A protein surface built largely from β-strands poses a mixed chemical problem. Backbone groups, charged side chains and nonpolar patches lie close together, and a binder must replace the water around them with partners of suitable shape and polarity. Here the surface belongs to a glyoxylase-like metal-dependent hydrolase of β-lactamase superfamily II, and the binder is a nanobody.

Target sequence: MLFRQYLLTNPIAASYLLGCGSLSQGVVVDPLEDEVDIYIEEAKKLGMNIVYVIDTHLHADHVSGAKKLVEKTGAQYILHQSADTSYDFTPVQDGDELMAGNTKLTFLHTPGHTPEHISVVVTDTTRGDQPWFVLTGHTLMVGDAGRTELASSIEEGAKDLFESLKKLTSLEDHIEVYPGAFSGSVCGRKLSGKPSSTIGFEKRFNHALQIGNKEEFIDYMTKDVPPRPDNFKEIRKKNQGKL

Starting nanobody: QVQLQESGGGLVQAGGSLRLSCAASGNISSRILFGWYRQAPGKERELVASILFPRFTYYADSVKGRFTISRDNAKNTVYLQMNSLKPEDTAVYYCAAAVIKRLTPDILPNAKYDYWGQGTQVTVSS

All structures and outcomes here are computed from models of the interface, and none is measured. Residues are numbered sequentially along each chain, without an antibody numbering scheme. Each round mutates the reference, the best design so far, and is judged against it.

## Round 1: F53N

The predicted binding outcome for F53N, compared with the starting design, is a loss. In the binder's CDR2 loop, F53 lies against target T90 and P91. With asparagine, the model cannot place the binder reliably. A small amide is probably a poor substitute for an aromatic face against proline's nonpolar ring. F53 stays.

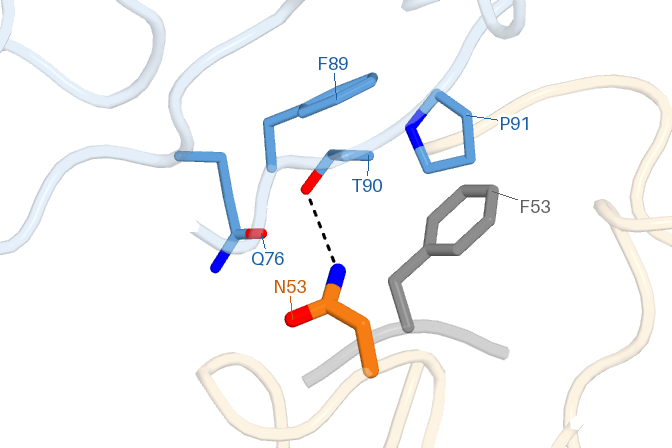
F53N near target Q76, F89, T90 and P91, with the old side chain gray, the new one orange and target residues blue. These views use one predicted model apiece and draw its polar contacts as dashes; the description keeps to bonds found in a majority of the models.

## Round 2: L103T

If you make L103T, predicted binding falls sharply. Leucine in CDR3 rests against target D96 and L98, while its backbone hydrogen-bonds to D96 and to the backbone of E97. The threonine variant has no dependable pose. Threonine could offer the same backbone bonds, so its smaller, more polar side chain is the likely problem. The mutation is dropped.

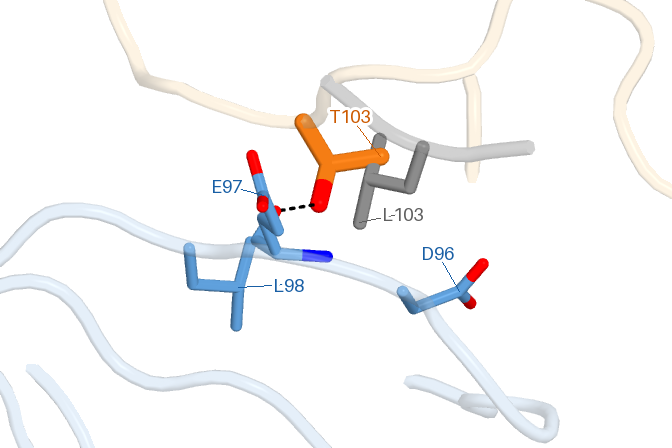
L103T beside target D96, E97 and L98.

## Round 3: R55Q

Carrying R55Q, the binder is severely impaired in predicted binding. R55 in CDR2 hydrogen-bonds through its backbone to target Q76, and the glutamine variant settles into no clear arrangement. That bond alone does not explain the loss, although glutamine's smaller size may matter. The reference is unchanged.

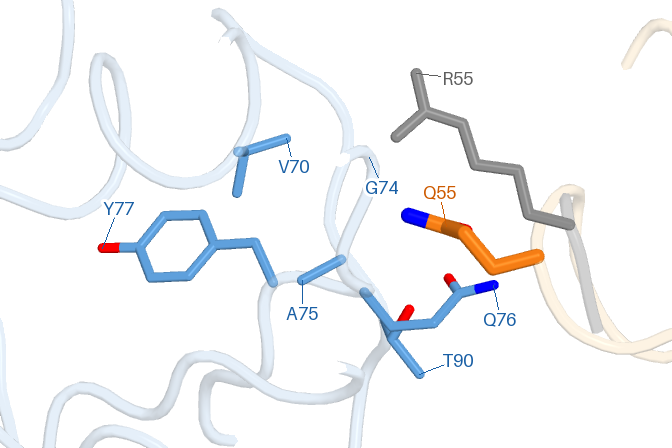
R55Q laid onto the earlier pose, near target G74, A75, Q76 and T90.

## Round 4: S30R

In silico, S30R should raise affinity. Serine in CDR1 has no lasting contact with the target. Arginine lies against target F89 and P91 and hydrogen-bonds to the F89 backbone. The gain plausibly reflects both halves of the side chain: a hydrocarbon stem that covers nonpolar surface and a tip that donates hydrogen bonds. S30R enters the reference.

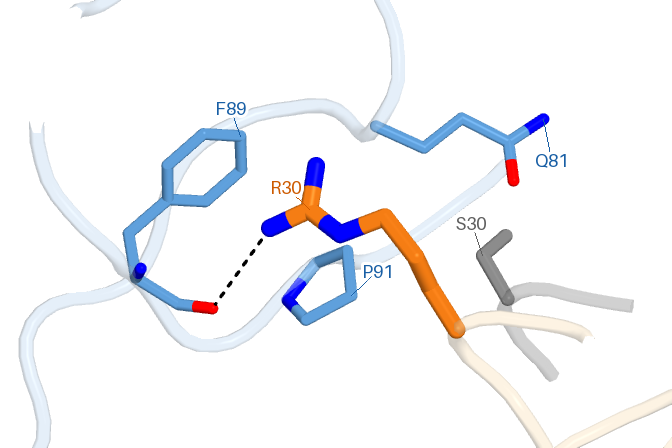
S30R with target Q81, F89 and P91.

## Round 5: R55W

For R55W, the computed verdict is destabilizing for binding. In the current reference, R55 touches target G74 and hydrogen-bonds to its backbone. Tryptophan instead lies against target Y52, Q76, T90 and L98, with a hydrogen bond to Q76. The broader contact brings no benefit, perhaps because it does not make up for the lost G74 bond or arginine's charge. R55 is retained.

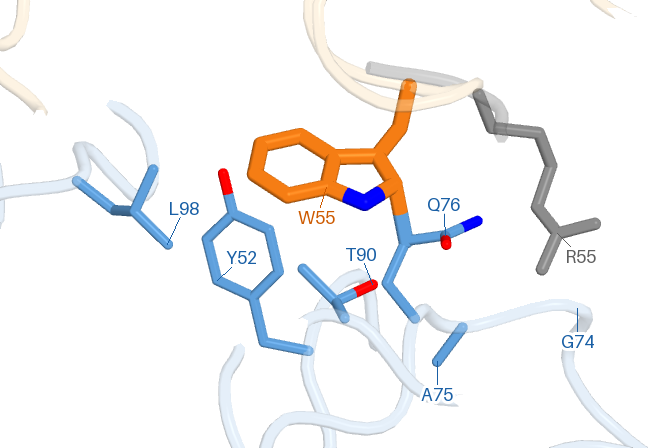
R55W among target Y52, G74, Q76, T90 and L98.

## Round 6: R55W/K112E

With R55W/K112E, predicted binding moves upward. W55 again trades target G74 for Y52, Q76, T90 and L98, but now hydrogen-bonds to T90 as well as Q76. Binder R30 loses its packing against target F89.

This variant differs from that of round 5 only by K112E, so that CDR3 mutation makes the difference when tryptophan is present. Yet neither lysine nor glutamate at 112 holds a contact with the target. The charge reversal may act indirectly, through loop conformation or overall electrostatics. Both mutations are carried forward.

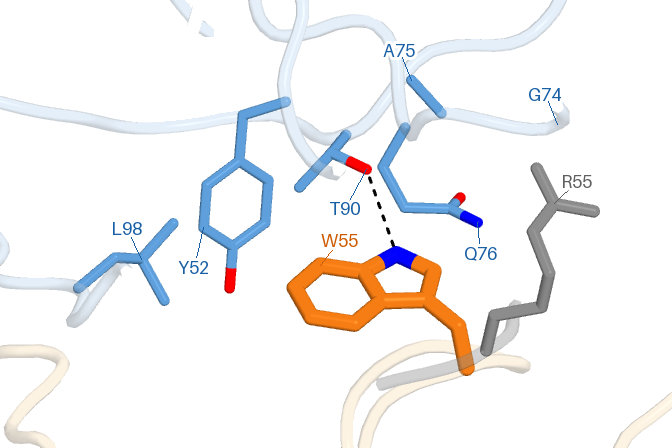
R55W in the double mutant, with target Y52, G74, Q76, T90 and L98.

## Round 7: R31P

The modelled outcome for R31P is a heavy loss. R31 in CDR1 lies against target Q93 and forms a salt bridge with D96, whereas the proline variant cannot be positioned with confidence. Proline removes the charge, but it also restricts the backbone and lacks an amide hydrogen, so it may distort the loop. R31 stays.

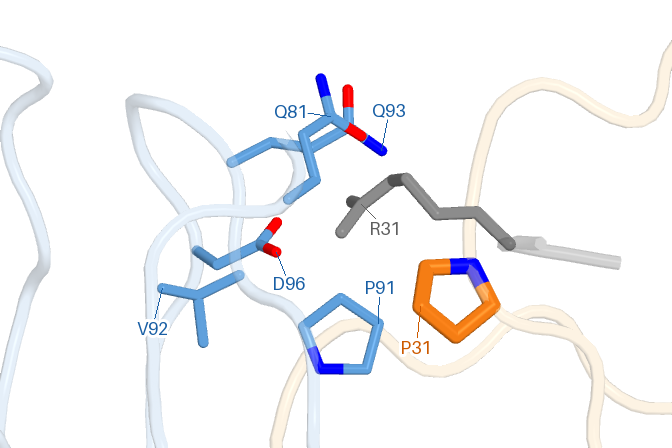
R31P near target P91, Q93 and D96.

## Round 8: K101Y/L103I

If you make K101Y/L103I, expected binding drops steeply. In the reference, these CDR3 residues use their backbones to hold target Q93, D96 and E97, and L103 also touches L98. The double mutant yields no trustworthy pose. Either a bulky ring at 101 or altered branching at 103 could disturb this segment, and this round cannot separate them. Neither is adopted.

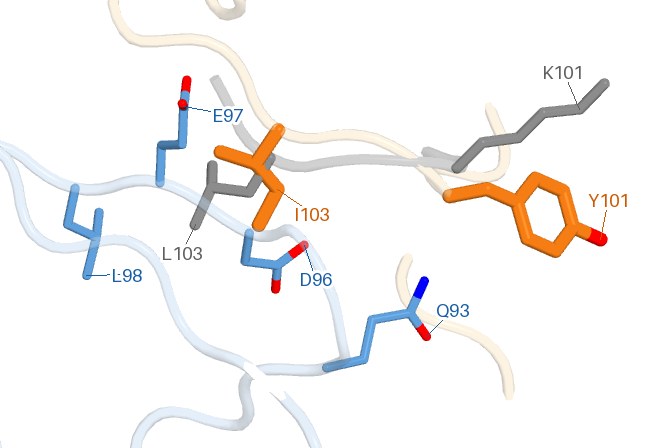
K101Y/L103I laid onto the earlier pose, beside target Q93, D96, E97 and L98.

## Round 9: L103A

Carrying L103A, the binder is predicted to be greatly weakened, and its placement becomes uncertain. Alanine is nonpolar, but its methyl group cannot match leucine's reach over target D96 and L98. Together with threonine, it suggests that the backbone bonds here need support from a sizeable side chain. The reference stands.

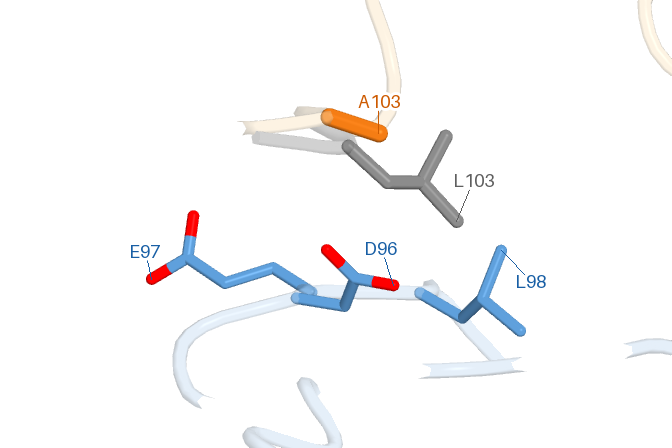
L103A laid onto the earlier pose, beside target D96, E97 and L98.

## Round 10: F53Y/L103H

In silico, F53Y/L103H should lower affinity substantially. No reliable pose remains to show what replaces the packing of F53 on target T90 and P91, or of L103 on D96 and L98. Both mutations bring polar groups into nonpolar contacts, which may carry a cost in lost hydration, but neither can be blamed individually. Both are discarded.

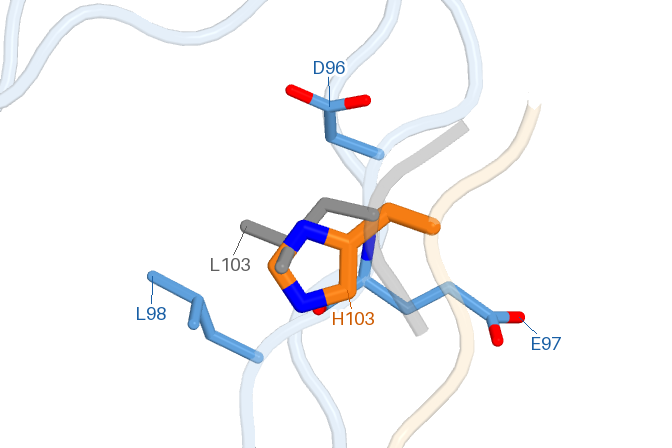
L103H from the double mutant, laid onto the earlier pose beside target D96, E97 and L98.

## Round 11: R31N

The computed verdict on R31N is roughly neutral for binding. Asparagine gives up the contact with target Q93 and the salt bridge to D96, and touches P91 instead as the binder shifts. Binder F53 leaves target T90 and picks up Y52 and Q76. Binder W55 gains target V51 but loses its T90 packing and its hydrogen bond to Q76.

The salt bridge thus appears replaceable, which points to proline's backbone constraints as the likelier trouble in round 7. With no gain, R31 is kept.

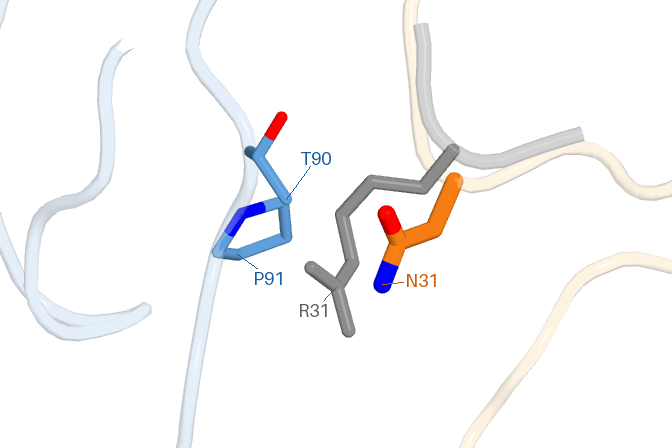
R31N near target T90 and P91, with the old binder laid onto the new pose.

## Round 12: K101P/L103V

With K101P/L103V, predicted binding heads steeply downward. The reference's backbone bonds to target Q93, D96 and E97 give way to an unresolved pose. Proline cannot donate a backbone hydrogen bond and valine is shorter than leucine, so either could be responsible. The pair is rejected.

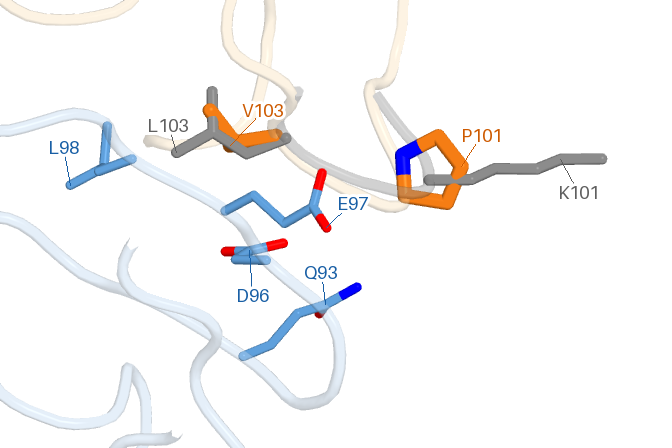
K101P/L103V laid onto the earlier pose, beside target Q93, D96, E97 and L98.

## Round 13: L103V

The predicted outcome for L103V alone is a large loss. The binder moves, and V103 keeps no stable contact with the target, giving up leucine's hold on D96, E97 and L98. Even a branched hydrocarbon seems inadequate when it is one carbon smaller. Valine could account for round 12 by itself, leaving the effect of K101P unknown. L103 remains.

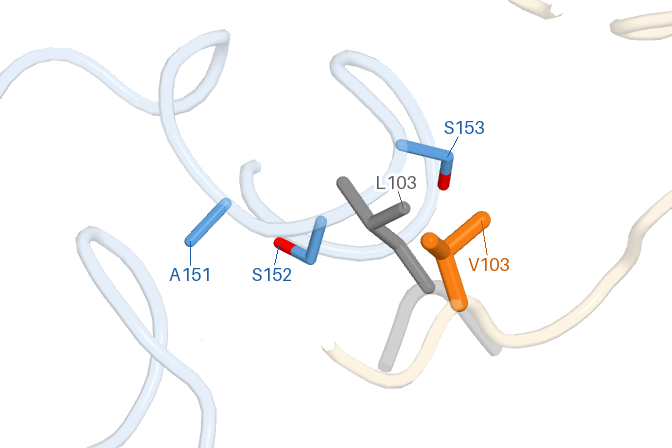
L103V near target A151, S152 and S153, with the old binder laid onto the new pose.

## Round 14: L103I

If you make L103I alone, predicted binding goes up. Isoleucine preserves the backbone bonds to target D96 and E97 and the packing on D96, but no longer touches L98. The contacts do not explain the gain. One possibility is that β-branching favors an extended backbone, provided the side chain has leucine's bulk, which valine and threonine lack.

This result also implicates K101Y in the loss of round 8, at least alongside isoleucine. L103I joins the reference.

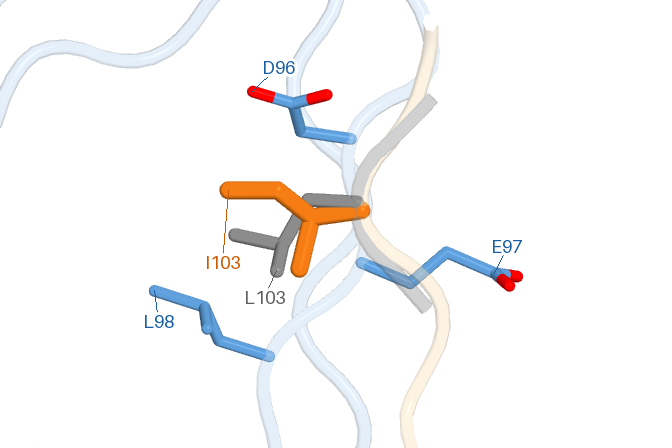
L103I beside target D96, E97 and L98.

## Round 15: P54E/A98V

Carrying P54E/A98V, the binder is expected to bind far more weakly, and the model finds no convincing placement. Neither binder P54 in CDR2 nor A98 at the base of CDR3 has a persistent target contact in the reference. Losing proline's rigidity or crowding the loop base could misalign the contacting residues, but the causes cannot be separated. Neither mutation is kept.

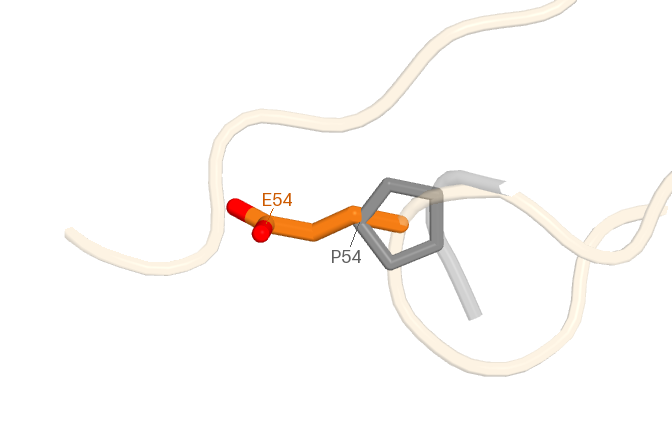
P54E laid onto the earlier pose, with no target residue close enough to draw.

## Round 16: F34M

In silico, F34M should reduce affinity greatly. Neither side chain at this CDR1 position makes a sustained target contact, yet binder W55 loses its hydrogen bond to target T90. Phenylalanine may brace the loops from within better than flexible methionine does, although the contacts explain little of so large an effect. F34 stays.

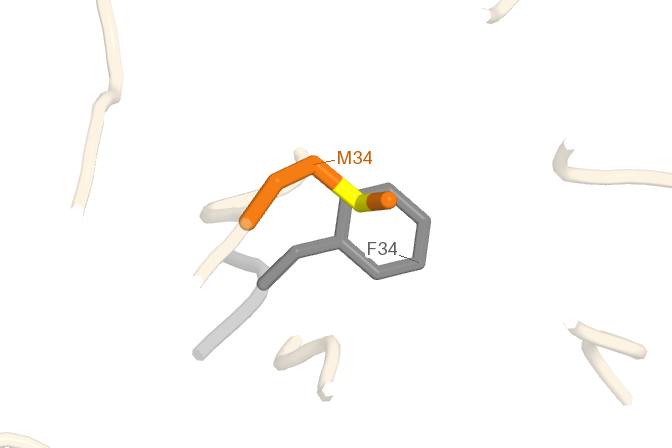
F34M, with no target residue close enough to draw.

## Round 17: W55R/I103L

For W55R/I103L, the computed verdict is strongly destabilizing. R55 returns to target G74, abandoning Y52, Q76, T90 and L98. L103 keeps the backbone bonds and regains target L98, while binder R30 shifts its packing from target P91 to F89.

Round 14 suggests that restoring leucine contributes to the loss. The share due to arginine is not isolated, and E112 by itself evidently cannot sustain the reference's advantage. W55 and I103 are retained.

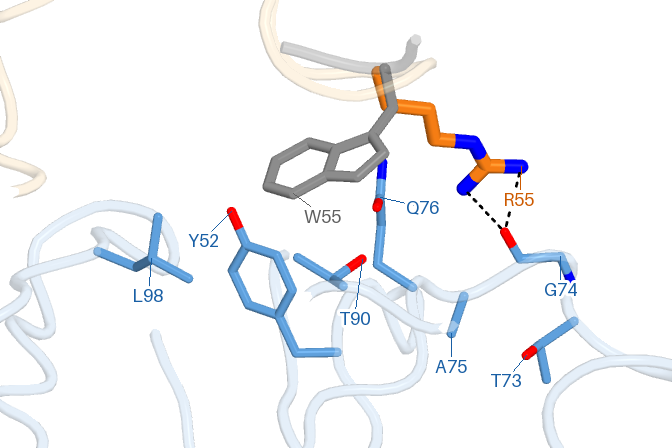
W55R in the double mutant, with target Y52, G74, Q76, T90 and L98.

## What the target asks of a binder

The best design is that of round 14, S30R/R55W/L103I/K112E. It is predicted to bind far better than the starting nanobody, with moderate confidence in the modelled interface.

Its sequence: QVQLQESGGGLVQAGGSLRLSCAASGNISRRILFGWYRQAPGKERELVASILFPWFTYYADSVKGRFTISRDNAKNTVYLQMNSLKPEDTAVYYCAAAVIKRITPDILPNAEYDYWGQGTQVTVSS

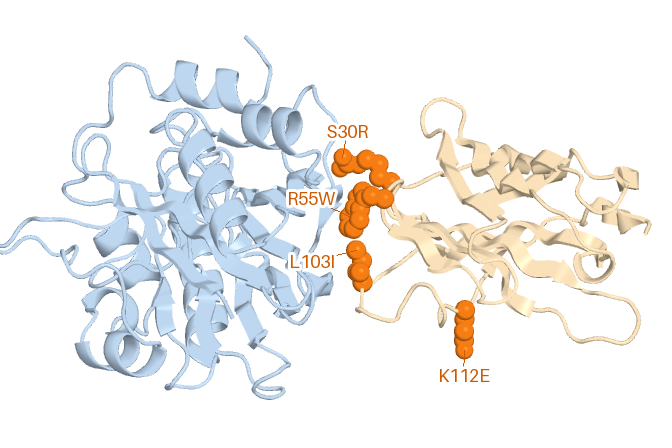
The final complex, with the target pale blue, the binder pale orange and the side chains that differ from the start as orange spheres.

The predictions favor a CDR3 whose backbone runs along target Q93 to E97, anchored through binder positions 101 and 103. Position 103 calls for a bulky aliphatic side chain, isoleucine ahead of leucine. Nearby, binder R102 forms a salt bridge with target E97 and P105 rests on E97 and M99, though neither was varied.

In CDR2, the models favor phenylalanine at 53 against target T90 and P91. Tryptophan at 55 covers target Y52, Q76, T90 and L98, but is favored only in company with E112. In CDR1, they favor arginine at 30, which in the final model touches target P91 and hydrogen-bonds to the Q81 backbone. Position 31 accepts arginine or, with a shifted pose, asparagine.

The predictions argue against smaller residues at 103, asparagine at 53, glutamine at 55, proline at 31 and probably tyrosine at 101. They also discourage F34M and the P54E/A98V pair, at positions that appear to support the interface without touching the target.